Target, interleukin-21 from Percomorphaceae: MKLVALCLFAVCCSSLANTSTVLNQVRKLREVQKELNDVKDTVLKSDKMFNAPPQDIEDGCCLSALKCFRTNLEIDAAEKPQRKLYRSLRNPLTESALAFCTSENNSTCQSCDSLPKVSGREFFNRLESLIQMGLSNLSMN

Starting minibinder: DDDDEEEDEEEEAIRQLMQQYEEQIRIFEQMARQAENREELIAVLRALERFLRQQMRQFSDHPRLQRYLRYLLRMVREYMEMVERLAQ

Co-folded model of the target and the binder:
Amino acid sequence: MKLVALCLFAVCCSSLANTSTVLNQVRKLREVQKELNDVKDTVLKSDKMFNAPPQDIEDGCCLSALKCFRTNLEIDAAEKPQRKLYRSLRNPLTESALAFCTSENNSTCQSCDSLPKVSGREFFNRLESLIQMGLSNLSMN
Amino acid sequence: DDDDEEEDEEEEAIRQLMQQYEEQIRIFEQMARQAENREELIAVLRALERFLRQQMRQFSDHPRLQRYLRYLLRMVREYMEMVERLAQ
């Protein structure tokens, strides 16, 4: 028991708790926020509808939600700002920043294709909320 | 904000992760050397296997990481099989 607990603890502390990794995660998420702002004008001109995770993401489903946002953005990545945002959402630093709300055993997250479609405005507002959740976790008091 | 710059940043993040995995393997190797019996050794190796599988789930959309993690996982599983055979 004690050796196994120490192994699990060491794995958790070594892989995700590095101070330089946290700073790089924060920098990447702030870059994503800026890239979201760069895309806003294009979204306001489009009548496209997107599958979007709900505003209240179920516990353990943050990575699944990120992938869903990313998949829908890839389909619409015709312009350079959208492509840059897509690539930043794909970056391992972004994915790692959401590990805190991703469950090992979560097979209950809704499939992206089964989620209702929403306006571009609502889609990007929800994506921004997810990024803000990651930033809040990284700067936790 | 260049497409090439963002691709370079992703590649650098992947390289840093690979370096971290190599360090994780060294830490597990040290724990394995401190194991007092084969049951403790297998427990350490199973913890490493769980870690590698979790990393594969987290980075499922990154083929280079997937290939590297599968390689590491195969090495761990082969080592566990060897340890189990020596118990016979």
């Amino acid at each position: 028991m004690k050796l196994v607990a120490l192994c699990l603890f060491a794995v958790c502390c070594s892989s995700l708790a590095n101070t330089s990794t946290v700073l790089n995660q924060v920098r990447k998420l702030r870059e994503v926020q800026k890239e979201l702002n760069d895309v806003k004008d294009t979204v306001l001109k489009s009548d496209k509808m997107f599958n979007a995770p709900p505003q209240d993401i179920e516990d353990g489903c943050c990575l699944s939600a990120l992938k869903c946002f990313r998949t829908n953005l890839e389909i619409d990545a015709a312009e350079k700002p959208q492509r840059k945002l897509y690539r930043s959402l794909r970056n391992p630093l972004t994915e790692s920043a959401l590990a805190f709300c991703t469950s090992e055993n979560n097979s209950t997250c809704q499939s992206c294709d089964s989620l209702p479609k929403v306006s571009g405005r609502e889609f990007f507002n929800r994506l921004e909320s997810l990024i803000q959740m990651g930033l809040s976790n990284l700067s936790m008091n | 904000d260049d497409d090439d710059e963002e691709e370079d940043e992703e590649e650098e993040a992947i390289r840093q992760l690979m370096q971290q995995y190599e360090e994780q393997i060294r830490i597990f190797e040290q724990m394995a050397r401190q194991a007092e019996n084969r049951e403790e050794l297998i427990a350490v190796l199973r913890a490493l296997e769980r870690f590698l599988r979790q990393q594969m789930r987290q980075f499922s959309d990154h083929p280079r990481l997937q290939r590297y993690l599968r390689y590491l996982l195969r090495m761990v599983r082969e080592y566990m099989e060897m340890v189990e055979r020596l118990a016979q």

The site is mostly helical. The binder's first helix runs from the target's basic K28, R83, R87 and R90, past P92, to a hydrophobic stretch at L3, C7 and V11. Its second helix and the following loop meet target L63, K67, R70, P92 and E95. Structures and outcomes alike are computed: a prediction, not an assay, decides each verdict. Each variant is compared with the template, the best design up to that point.

When it comes to F59H, predicted binding gets better. In the binder's second helix, phenylalanine packs against target P92 and E95. Histidine keeps the P92 contact and hydrogen bonds to E95, so a polar ring probably suits the neighbouring carboxylate better. Although binder R50 loses its salt bridge to target E104, this variant becomes the template.

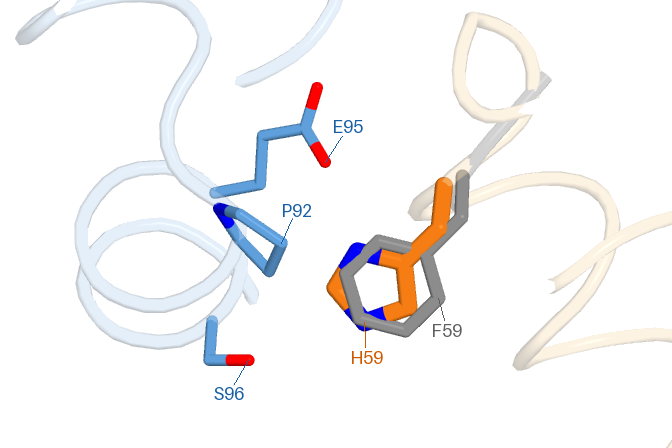
F59H beside target P92, E95 and S96, with the old side chain gray, the new one orange and the target blue. These views use one predicted model apiece and draw its polar contacts as dashes; the text counts only contacts that most of the models share.

The modelled interaction of the H62Y variant loses a great deal of strength. In the binder's loop, H62 packs on target R90 and P92 and hydrogen bonds to both E95 and the R90 backbone. Tyrosine yields no reliable pose, perhaps because the longer ring cannot reproduce that polar geometry. H62 stays.

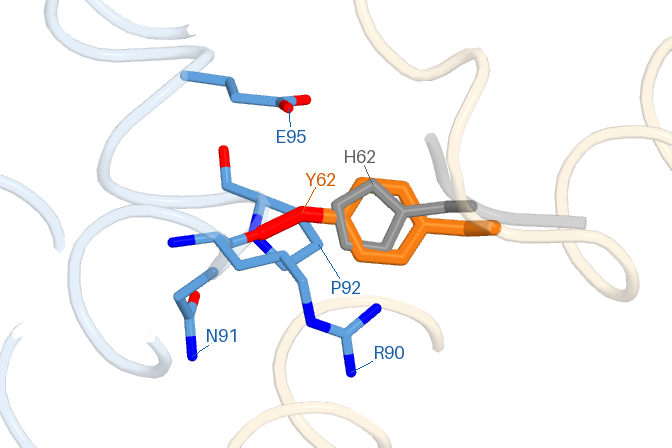
H62Y with target R90, N91, P92 and E95.

Predicted binding after M31A is about the same. Methionine, late in the first helix, rests on target L6 and F9, whereas alanine only grazes L3 and L6. The methionine's packing apparently contributes little, and the template is unchanged.

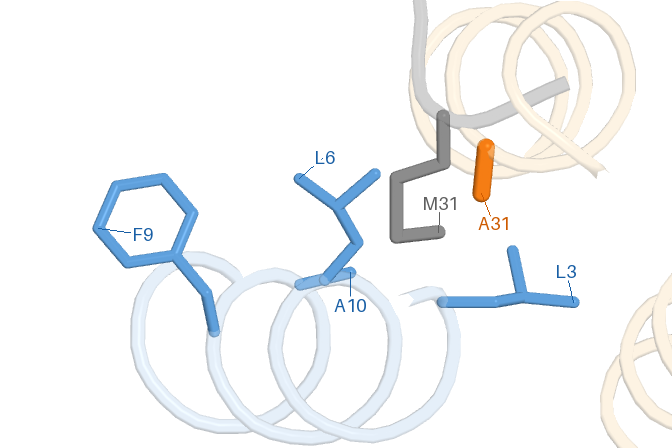
M31A with target L3, L6, F9 and A10.

Together, E6L, E9M, E40Q and R50G appear highly detrimental to predicted binding, and no dependable pose emerges. In the first helix, E6 touches target K84 and R87 and hydrogen bonds to S88, while E9 pairs with K28, though both lie near target acids. In the second, E40 packs on target L3 and R50 has no stable partner. Removing acids from a basic surface may hurt, as may glycine within a helix, but the effects cannot be separated. None is kept.

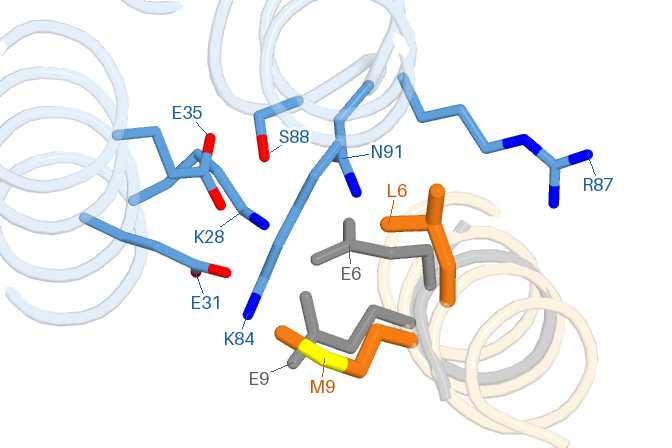
E6L and E9M laid onto the earlier pose, near target K28, E31, K84, R87 and S88.

Our model suggests that E6D does not appreciably affect recognition of the target. The shorter acid still touches target R87 but gives up K84 and S88, and it no longer sits close to E31 and E35. Lost contacts and relieved repulsion may cancel. The template retains E6.

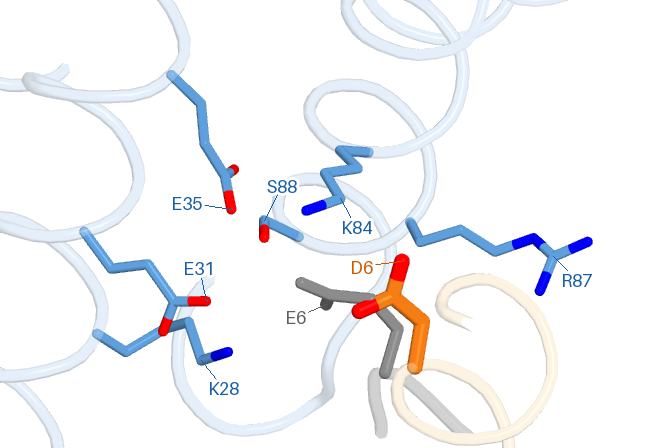
E6D with target K28, E31, E35, K84, R87 and S88.

Predicted affinity following D2E, D3Q, A13Y and Q20A decreases sharply. All four lie in the first helix, where D2 pairs with target K80, D3 hydrogen bonds to R87 through backbone, A13 sits against P92 and L93, and Q20 hydrogen bonds to T21. Tyrosine could crowd the space alanine fills, but without a credible pose this is conjecture. The set is dropped.

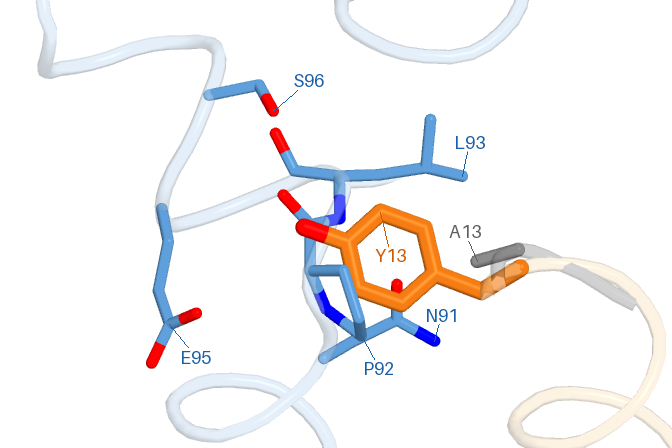
A13Y laid onto the earlier pose, near target N91, P92 and L93.

With A13G, M31Q, H59F and D61E, modelled binding gets much worse, and the placement is uncertain. The edits remove a methyl from target P92 and L93, put an amide where methionine meets L6 and F9, and undo the histidine's bond to E95. They also lengthen the loop aspartate that pairs with target R70. The starting design docks with F59, so that reversion alone is an unlikely explanation. The template stands.

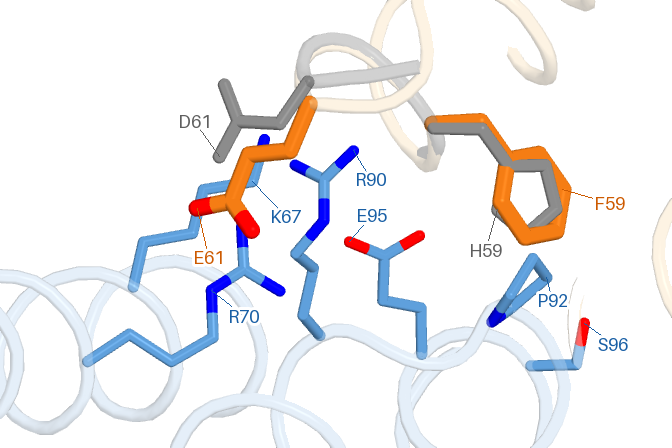
D61E and H59F laid onto the earlier pose, near target K67, R70, R90, P92 and E95.

The variant carrying E9D, M31Q, R38L and H59L is predicted to lose considerable strength, and its pose shifts. D9 scarcely reaches target K28, Q31 loses the hydrophobic contacts, and L59 packs on P92 and E95 without a hydrogen bond. Position 38, in the second helix, has no lasting contact either way. Binder E10 also loses its salt bridge to target R90. New contacts with target T21 and N24 evidently do not compensate, and the edits are discarded.

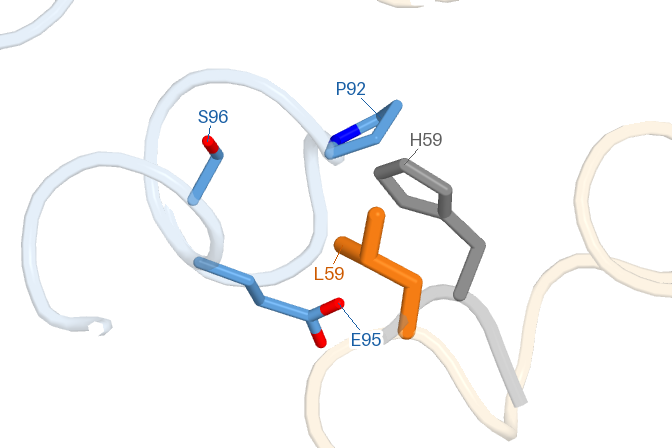
H59L with target P92, E95 and S96.

Computed binding after Q58I is stronger. In the second helix, glutamine hydrogen bonds to target S96 and touches A99. Isoleucine trades that bond for packing across L63, E95 and A99, which suggests that this patch rewards nonpolar surface. I58 joins H59 in the template.

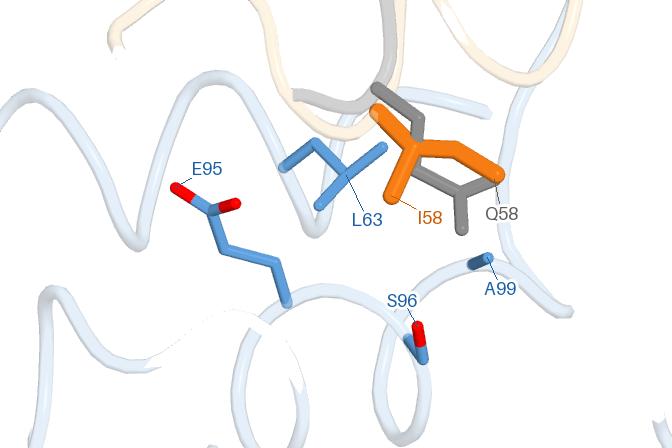
Q58I with target L63, E95, S96 and A99.

D3N appears inconsequential for predicted binding. Near the binder's N-terminus, aspartate forms a salt bridge with target R83, while asparagine only brushes R83 and R87. This peripheral charge pair seems dispensable, but the edit offers no advantage and D3 remains.

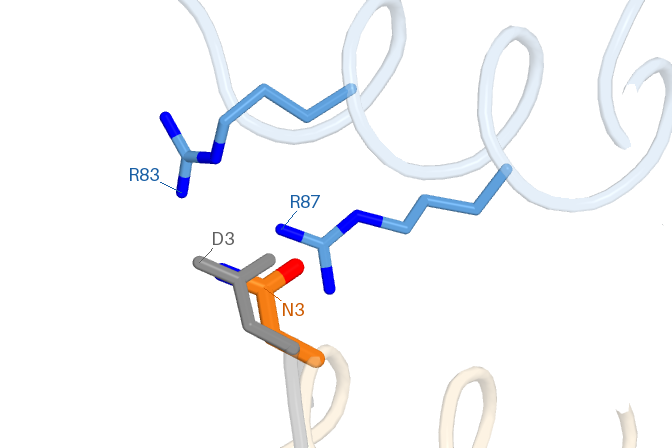
D3N with target R83 and R87.

The model suggests that E9P, A13E, F51W and R57N severely hinder recognition, leaving no trustworthy pose. In the template, E9 pairs with target K28 and A13 touches P92. Along the second helix, F51 packs on target L16, and R57 contacts E104 and makes a backbone hydrogen bond with K67. Proline within a helix and a charge against P92 are both plausible liabilities, though neither is isolated. Nothing carries forward.

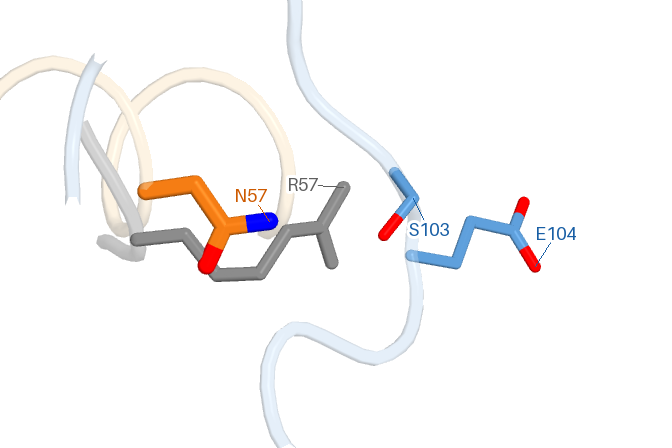
R57N laid onto the earlier pose, near target S103 and E104.

Following E9W, E40L, F51L and S60E, expected affinity decreases, and the binder shifts. W9 forfeits the salt bridge to target K28 and just grazes N91, L40 loses a marginal contact with M1, and L51 meets C13 instead of L16. In the loop, E60 turns a hydrogen bond with target K67 into a salt bridge. Any benefit seems outweighed, with packing on target C7 and K84 also lost, so the template holds.

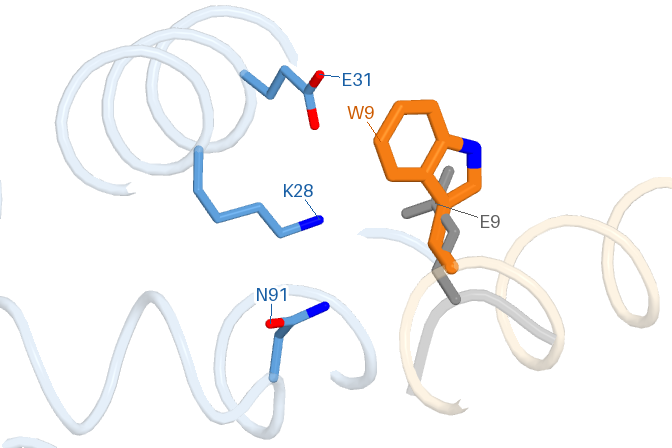
E9W with target K28, E31 and N91.

As for I27E, predicted binding stays about where it was. Neither side chain at this first-helix position contacts the target consistently, which fits the result, although the pose moves. The edit is not adopted.

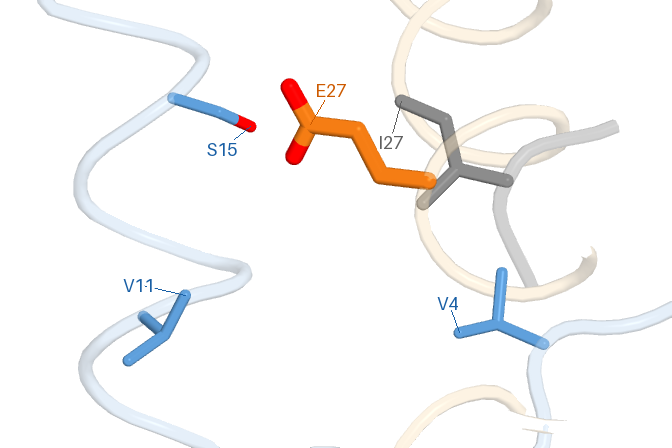
I27E with target V4, V11 and S15.

The interaction of the E7V, Y21Q, E40K and A43L variant is predicted to weaken greatly, with no convincing pose. In the first helix, E7 forms a salt bridge with target R87 and Y21 lightly touches L16. In the second, E40 grazes target M1 and A43 has no regular partner. Valine cannot pair with arginine, making E7V one suspect, though the other edits could disturb the binder's fold. All four are set aside.

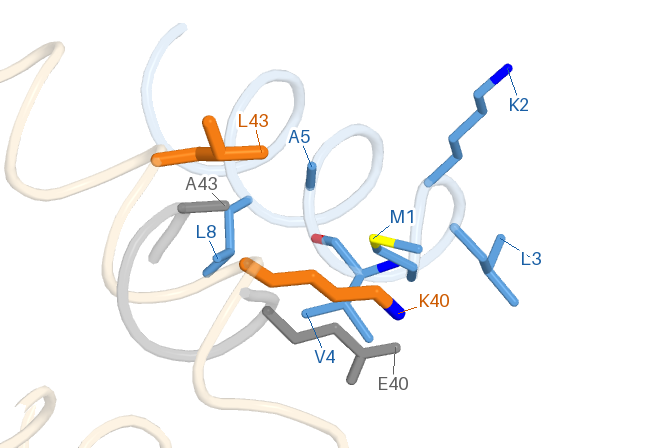
E40K and A43L laid onto the earlier pose, near target M1, K2, L3 and V4.

Predicted binding after E11Q, Q16I, Q19A and M31F is stronger. All lie in the first helix, where positions 11 and 19 have no steady partner before or after. Q16 hardly reaches target N24, but I16 packs on T21, N24 and L93. M31 touches only target C7 in this template, whereas F31 covers L3, L6, C7 and A10. Elsewhere, binder E23 gains a hydrogen bond to target N18 and L65 reaches P92. Broader packing is the likely reason, though no single edit can be credited. All four enter the template.

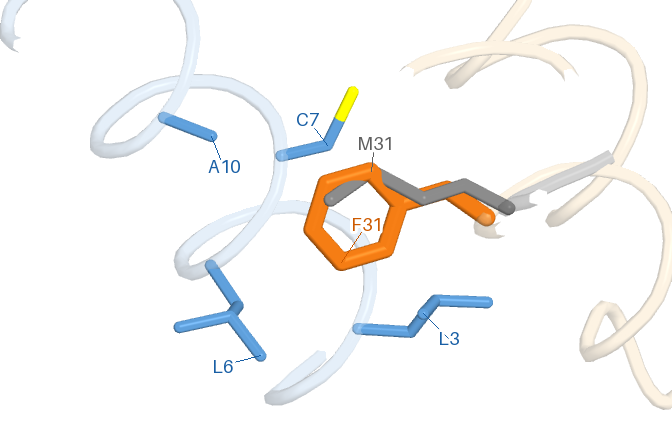
M31F with target L3, L6, C7 and A10, the old binder laid onto the new pose.

A43Y appears to make little difference to predicted binding. In the second helix, alanine skims target V4, while tyrosine packs on L6, and binder Q24 gains a hydrogen bond to the target's L16 backbone. These contacts do not explain the absence of a gain. A43 stays.

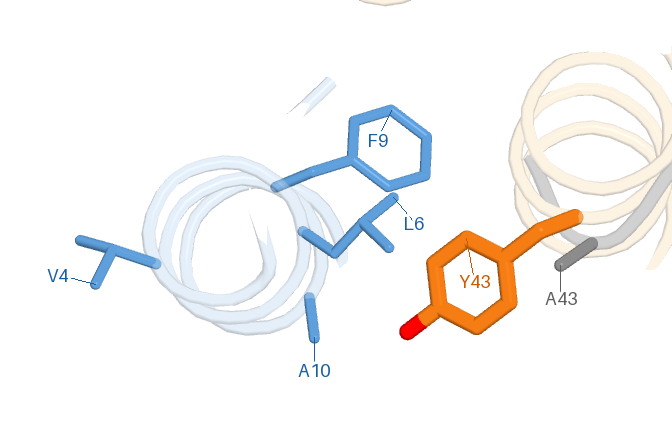
A43Y with target V4, L6, F9 and A10.

The best design carries E11Q, Q16I, Q19A, M31F, Q58I and F59H. It has a confidently modelled interface and is predicted to bind far better than the start.

Final sequence: DDDDEEEDEEQEAIRILMAQYEEQIRIFEQFARQAENREELIAVLRALERFLRQQMRIHSDHPRLQRYLRYLLRMVREYMEMVERLAQ

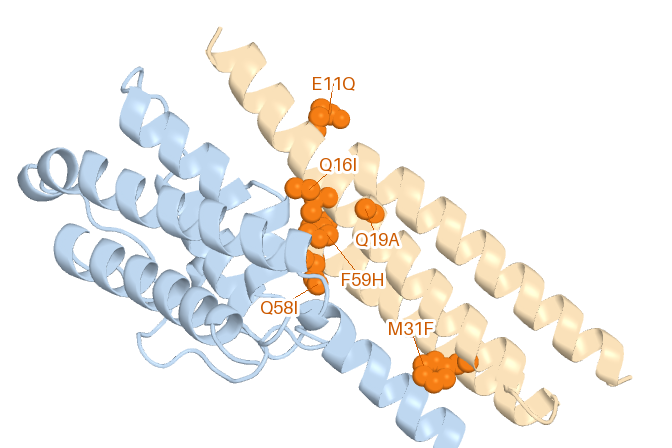
The final complex, with the target pale blue, the binder pale orange and the side chains that differ from the start as orange spheres.

The predictions favor a binder built around target P92 and E95. The clearest preferences are for histidine at binder positions 59 and 62, both hydrogen bonding to E95, and isoleucine at 58, packing by A99. Binder A13, L17 and L65 also surround P92, while S60 and D61 engage target K67 and R70. Hydrophobic side chains are favored at 16, against target L93, and at 31, against L3, L6, C7 and A10, though that evidence comes from a combined variant.

Acids on the first helix complement the target's basic surface, with some latitude at positions 3 and 6. Every variant that replaces E9, A13 or E40, or puts glutamine at 31, fares worse in prediction, but always alongside other edits, so these are cautions rather than rules. The firmest thing to avoid is tyrosine at 62, and the edits at 27 and 43 bring no predicted gain on their own.